The target is a CdiI immunity protein domain-containing protein from Bacillaceae.

Target sequence: MLSSNKLEEPVFQFLAGTFHQDIDSPEEALQELLTEESKEYLEFAIIFLTDFIESEYSDIEKNEYIQSCADGVYFPATGLEPLQWLYQVIEQIKDAVKTK

Starting binder sequence: VKLNLTKRERRGVFRAALASQFLALFFRRVRRGDEVSETIVRFAKFAAEFVARNLARLVAKAREQQ

Co-folded model of the target and the binder:
Amino acid sequence: MLSSNKLEEPVFQFLAGTFHQDIDSPEEALQELLTEESKEYLEFAIIFLTDFIESEYSDIEKNEYIQSCADGVYFPATGLEPLQWLYQVIEQIKDAVKTK
Amino acid sequence: VKLNLTKRERRGVFRAALASQFLALFFRRVRRGDEVSETIVRFAKFAAEFVARNLARLVAKAREQQ
Repeated sequence: MLSSNKLEEPVFQFLAGTFHQDIDSPEEALQELLTEESKEYLEFAIIFLTDFIESEYSDIEKNEYIQSCADGVYFPATGLEPLQWLYQVIEQIKDAVKTK
Repeated sequence: VKLNLTKRERRGVFRAALASQFLALFFRRVRRGDEVSETIVRFAKFAAEFVARNLARLVAKAREQQ
């Protein structure tokens, strides 16, 4: 396992909480998050998600971790590697923050 | 009493349960004197807000159903 203490990570809390196995679609789950969460939380999520993206882990490790957290996302259907997908999620959060 | 939750409410409860587990581990680390990053400290604030928000919703729902 990449981390035995996933529960202590904001990235895990964000991904597993938002993109859990019972979502209707990743797109709907993200729009719900962007609507319901405060500007302050979303700004903080940009920070901790960007820190993860820029961390010393390899792309393979990052891909595996994202996939293990975002249980409700079937990445082959996205046409993106998990890391590429997360970059797009971060950009959407940035765009939403601009309009809050 | 069985609470009749919508899908959105079940998502909120799931997120609150994860946040509650995070908080338990966070407080154990602090009690032990372990270092915690500024990121973890800030997230603990938002985790507490998740729990409080969802608890308030569940209490209100329980009153409506009784």

All structures and outcomes described here are computed predictions, and none has been tested experimentally.

## Step 1: R8H/R15N

R8H/R15N is predicted to be very harmful relative to the starting design, which serves as the reference until a variant improves on it. In the binder's first helix, R8 forms a salt bridge with target E36, and R15 with target E37. The variant cannot be placed reliably on the target. Asparagine is neutral and histidine mostly so, which suggests that lost charge pairing is responsible.

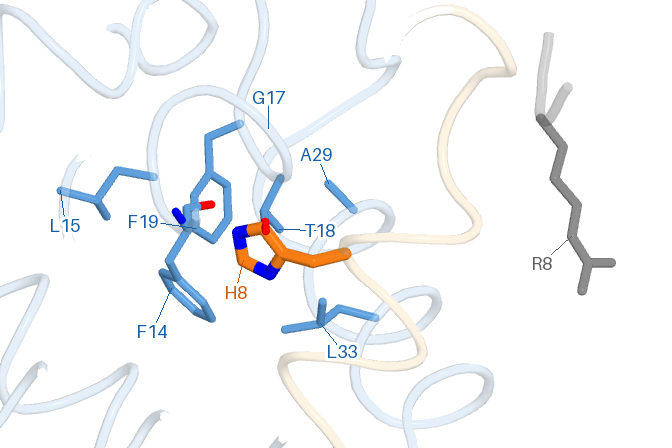
R8H is overlaid on the reference pose near target G17, T18 and L33, with the old side chain gray, the new one orange and target residues blue. Throughout, dashed lines are the polar contacts of just the one model drawn; the text goes by what most predictions agree on, which may be fewer bonds.

## Step 2: R42M/F46V

With R42M/F46V, both in the second helix, predicted binding is reduced. Binder M42 rests against target F44 as the arginine does. Binder F46, however, spans target E40, Y41 and F44, while the smaller valine reaches only Y41. The lost aromatic coverage is the likelier cause, and the reference stands.

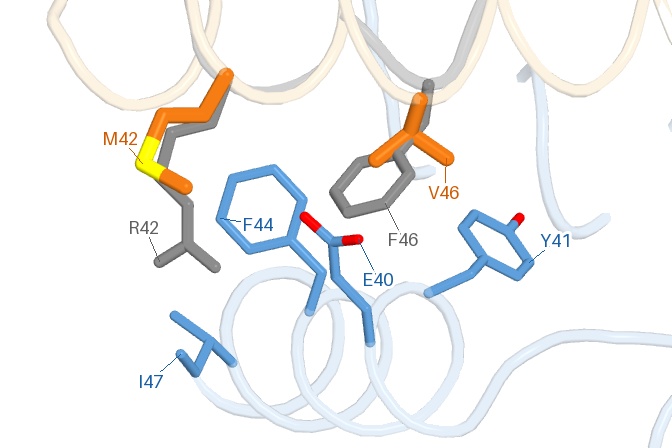
R42M/F46V is shown with target E40, Y41, F44 and I47.

## Step 3: R8Q/R29L

R8Q/R29L greatly reduces predicted binding. These arginines lie toward opposite ends of the binder's first helix, where R8 pairs with target E36 and R29 with target E8. Neither replacement is charged, and no dependable bound arrangement emerges. The helix may rely on electrostatic anchoring at its ends, though the shares of the two substitutions cannot be separated.

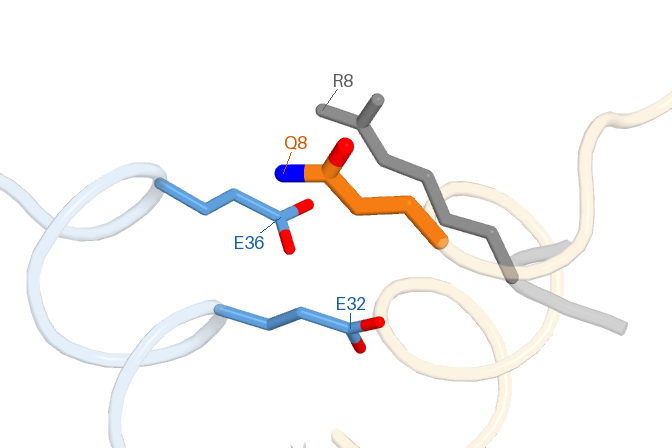
R8Q is shown beside target E32 and E36.

## Step 4: R8K/R11Q/F22I

The combination R8K/R11Q/F22I is predicted to be strongly harmful. In the reference, binder R8 pairs with target E36, R11 lies against target H20 and pairs with target E32, and F22 meets target E8. Lysine preserves a charge, but glutamine removes one and isoleucine gives up a ring. The variant's placement is too uncertain to show which change matters most.

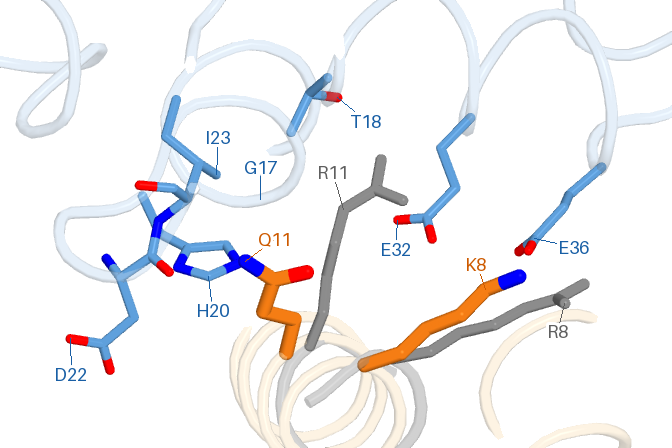
R8K/R11Q is overlaid on the reference pose near target H20, E32 and E36.

## Step 5: F14L/F46K

Predicted binding is sharply reduced by F14L/F46K. Binder F14 lies over target G17 and H20, and binder F46 over target E40, Y41 and F44. Each helix thus loses an aromatic ring, and the model finds no settled binding mode. Lysine might in principle pair with target E40, but nothing here suggests that this makes up for the rings.

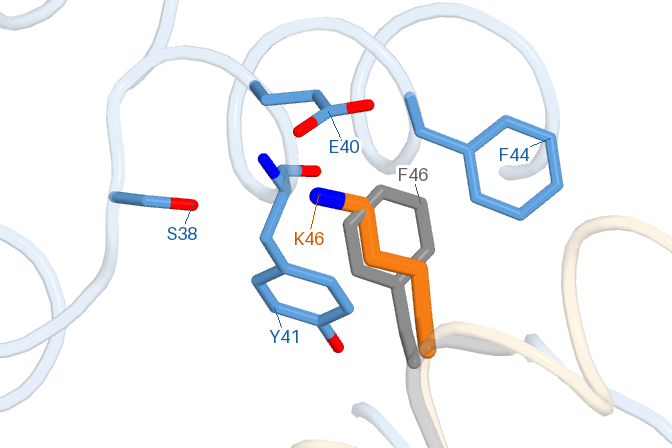
F46K is superimposed on the reference pose beside target E40, Y41 and F44.

## Step 6: A19T/F43V/K45N

A19T/F43V/K45N is expected to be very harmful. Binder A19 only grazes target Q13, and K45 pairs with target E40, whereas F43 nestles among target P10, Q13, Y41 and F44. Valine is probably too short to fill that site, although the variant yields no trustworthy complex in which to check this.

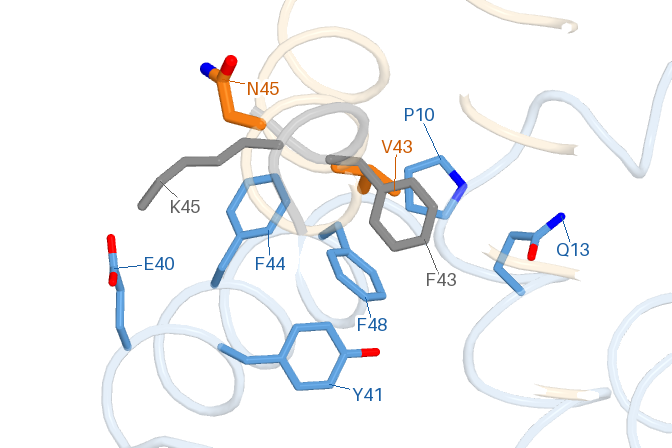
F43V/K45N is overlaid on the reference pose among target P10, Q13, E40, Y41 and F44.

## Step 7: F43G/F46Y

For F43G/F46Y, predicted binding is greatly reduced. Binder G43 keeps only faint contact with target P10 and F44, and Y46 retains target Y41 and F44 but leaves E40. The binder also shifts, losing the packing of K7 on target D24 and of R8 on target E36, along with K45's salt bridge to target E40. Removing the F43 ring plausibly unseats the wider interface.

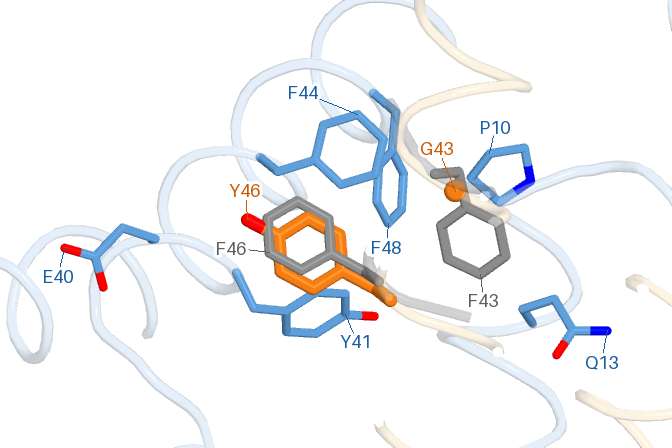
F43G/F46Y is shown with target P10, Q13, E40, Y41 and F44.

## Step 8: K7I/F43W

K7I/F43W is predicted to be harmful. Binder W43 keeps the phenylalanine's partners and also reaches target F48. Binder I7, however, cannot make the lysine's salt bridge to target D24, and binder R8 no longer packs against target E36. The lost charge may outweigh any added contact, or the larger ring may carry a cost of its own.

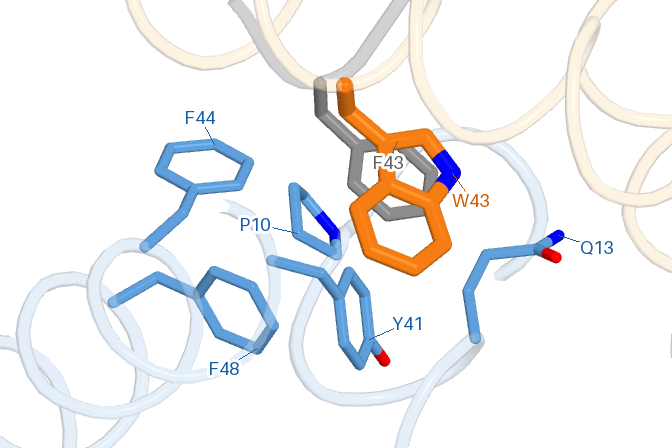
F43W is shown among target P10, Q13, Y41, F44 and F48.

## Step 9: L18S/F22D/F50I

L18S/F22D/F50I leaves predicted binding much reduced. In the reference, binder L18 touches target A16 and makes a backbone hydrogen bond to target Q13, F22 meets target E8, and F50 meets target E37 and Y41. The variant has no well-defined position on the target. Lost nonpolar surface and an aspartate close to the acidic target E8 could both contribute.

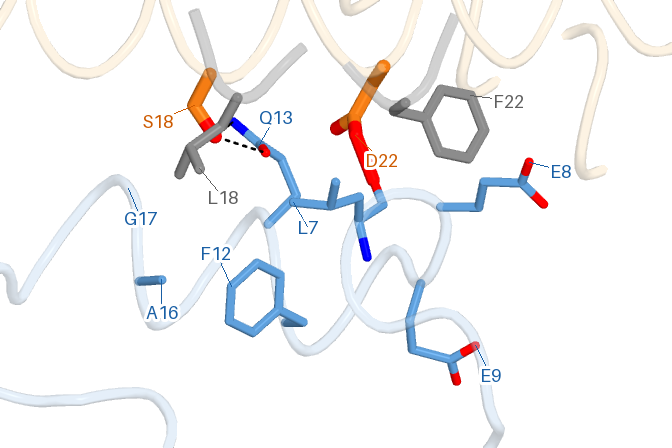
L18S/F22D is shown near target E8, F12, Q13 and A16.

## Step 10: R8K/F43T/R53H

Together, R8K/F43T/R53H are predicted to be severely harmful. Threonine puts a small polar group where binder F43 fits among target P10, Q13, Y41 and F44. Histidine probably weakens the pairing of binder R53 with target E37, and lysine may alter that of binder R8 with target E36. No convincing complex results, and the starting design remains the reference.

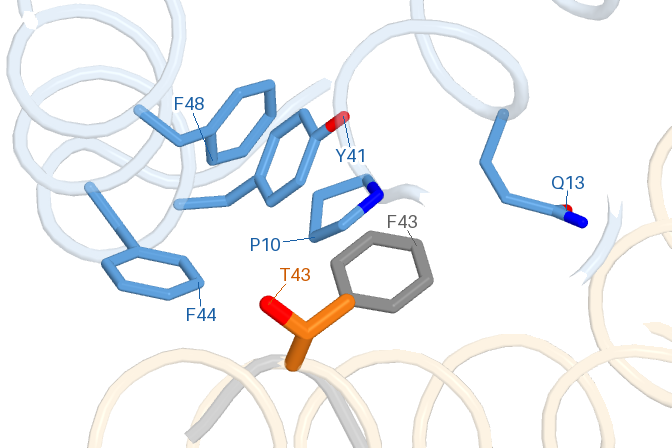
F43T is superimposed on the reference pose among target P10, Q13, Y41 and F44.

## Step 11: Q21E/L25K

With Q21E/L25K, predicted binding is improved. In the first helix, E21 settles against target L7, which the glutamine only brushes, and K25 keeps the leucine's contacts with target L7 and E8 while reaching target S4.

Elsewhere, binder R15, F22 and F43 gain packing with target E37, Q13 and F48, respectively, while binder K45 loses its salt bridge to target E40 and F50 leaves target E37. A closer overall fit may explain the gain. Both substitutions enter the reference.

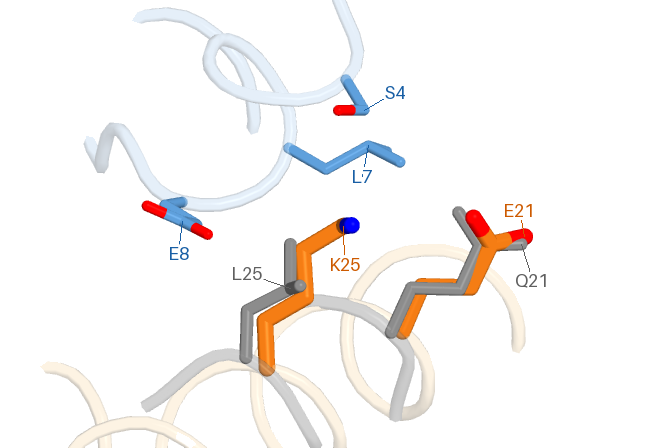
Q21E/L25K is shown beside target S4, L7 and E8.

## Step 12: F22W/R42L

Against the new reference, F22W/R42L is predicted to be very harmful. Binder L42 maintains the arginine's contact with target F44, but W22 loses target E8 and keeps only Q13. The backbone hydrogen bonds from binder L18 and A19 to target Q13 disappear, as does R15's packing against target E37. The bulky indole may be prying the first helix away.

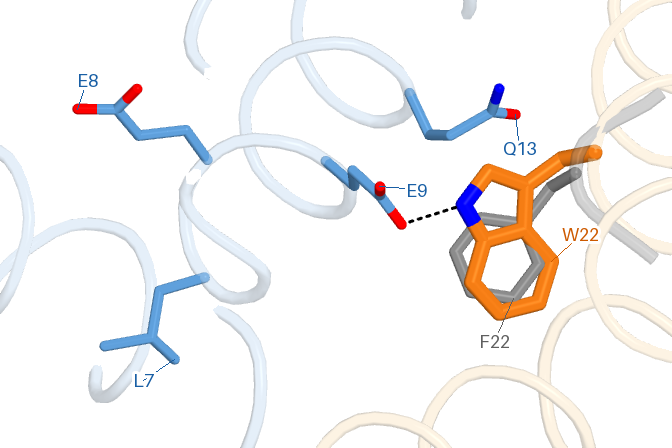
F22W is shown with target L7, E8, E9 and Q13.

## Step 13: F22Y/F50M

F22Y/F50M appears harmless, with predicted binding essentially unchanged. Binder Y22 meets target E8 and Q13 just as phenylalanine does, and M50 preserves the contact with target Y41. Position 22 seems to accept a ring of similar size, and position 50 need not be aromatic. Neither substitution is carried forward.

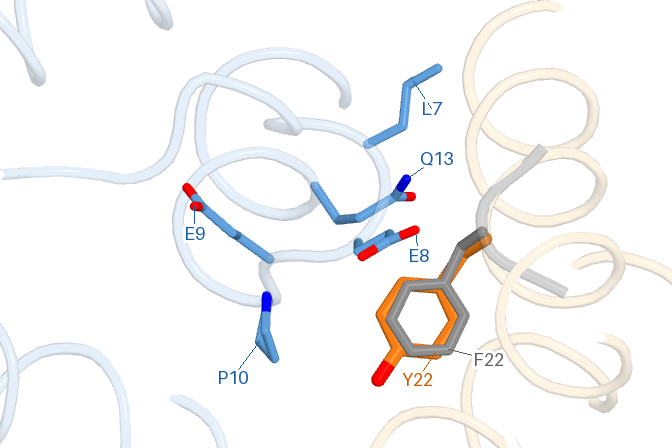
F22Y is shown near target E8, P10 and Q13.

## Step 14: R29V/F50N/R53M

A large reduction in predicted binding follows R29V/F50N/R53M. The salt bridges from binder R29 to target E8 and from R53 to target E37 vanish, and neither replacement finds a lasting partner. Binder N50 leaves target Y41 and only skims E37, while binder R15, E21 and F22 also lose packing. The missing charges are a plausible cause, though the asparagine may contribute.

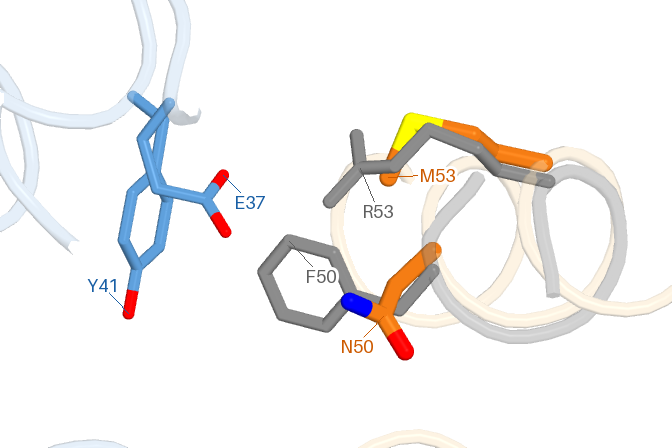
F50N/R53M is shown beside target E37 and Y41.

## Step 15: R15S/R42M

R15S/R42M is predicted to be highly harmful. Binder R15 lies against target G17 and pairs with target E37, and serine has neither its reach nor its charge. The variant's bound position is unresolved. Because binder M42 preserves the contact with target F44 in step 2, suspicion falls mainly on R15S.

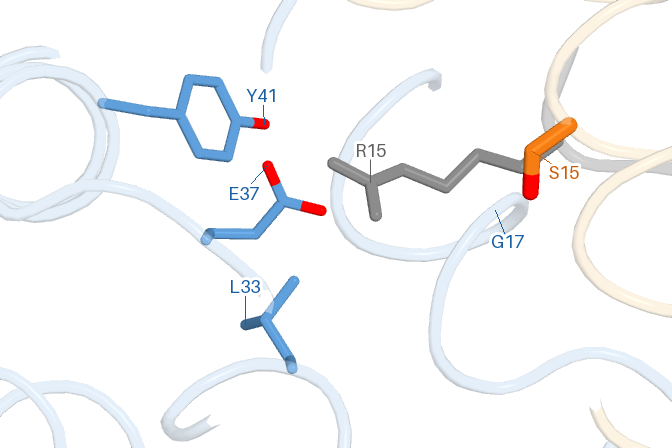
R15S is overlaid on the reference pose near target G17, L33, E37 and Y41.

## Step 16: K25L/I40Q

K25L/I40Q is predicted to be helpful. Restoring leucine at binder position 25 keeps target E8 but gives up target S4 and L7. In the second helix, Q40 trades the isoleucine's contact with target P10 for a hydrogen bond to the backbone of target E8. Binder T39 now covers target P10, although R15 loses its packing against target E37.

The new hydrogen bond is a likely source of the gain, but no variant tests it alone. Both substitutions join E21 in the reference.

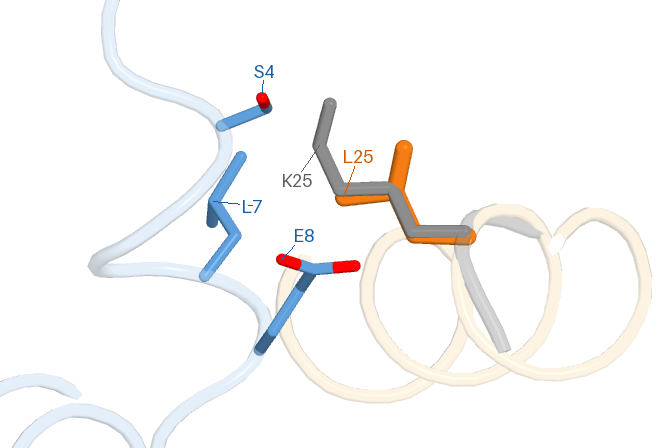
K25L is shown with target S4, L7 and E8.

## Step 17: V1M/R11N/F50Y

V1M/R11N/F50Y improves predicted binding. Binder N11 gives up the arginine's salt bridge to target E32 and its contact with target I23, but stays against target H20 and now hydrogen-bonds to it. Nearby, binder K7 gains a hydrogen bond to the backbone of target D22, and R8 gains packing against target E32.

Binder position 1 has no persistent target partner before or after, and Y50 leaves target Y41 for a glancing contact with E37. The rearrangement around N11 therefore seems the most plausible explanation, though it is not isolated. All three substitutions are kept.

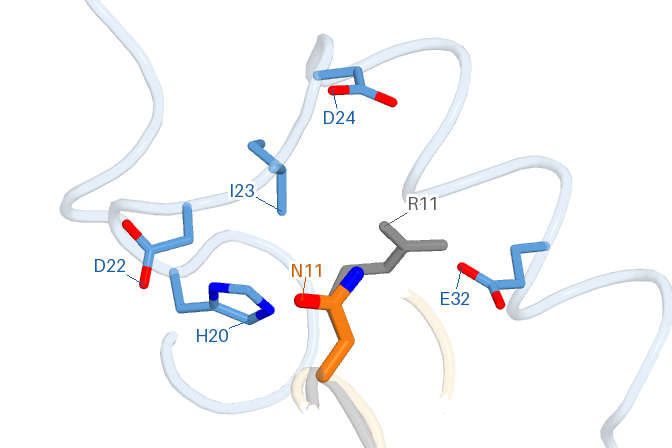
R11N is shown among target H20, D22, I23, D24 and E32.

## What the target favors

The step 17 variant is the best of the series, with predicted binding greatly improved over the start. It carries V1M/R11N/Q21E/I40Q/F50Y.

Final binder sequence: MKLNLTKRERNGVFRAALASEFLALFFRRVRRGDEVSETQVRFAKFAAEYVARNLARLVAKAREQQ

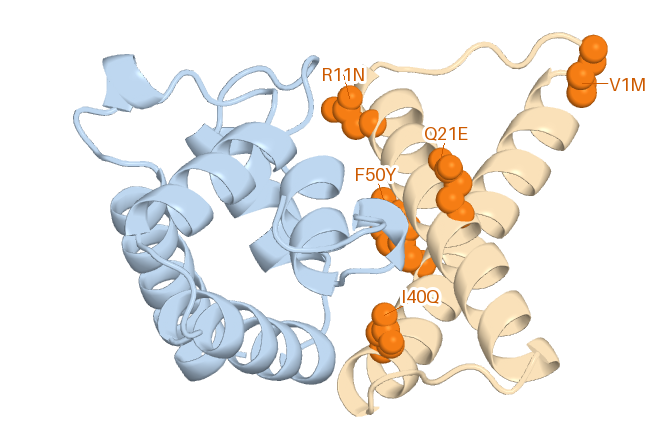
The final complex is shown with the target pale blue, the binder pale orange and the side chains that differ from the start as orange spheres.

The predictions favor aromatic packing supported by positive charge, although every variant combines substitutions and individual roles remain inferences. On the binder's second helix, phenylalanine suits position 43, among target P10, Q13, Y41, F44 and F48, and position 46, across target E40, Y41 and F44. On the first helix, F14 covers target H20, L18 meets target F12 and A16, and phenylalanine or tyrosine at position 22 fits against target E8 and Q13.

The target's acidic residues favor basic partners: binder K7 for target D24, R8 for target E32 and E36, R15 and R53 for target E37, and R29 for target E8. Not every salt bridge appears necessary, since those of binder R11 and K45 disappear in steps that improve predicted binding. Neutral amides are favored where they can make a specific hydrogen bond, as binder N11 does with target H20 and Q40 with the backbone of target E8. Glutamate at binder position 21 fits beside target L7, while positions 25 and 50 allow some variety.

The predictions argue against shrinking binder F43 or F46, placing tryptophan or aspartate at position 22, and stripping the charge from the basic anchors.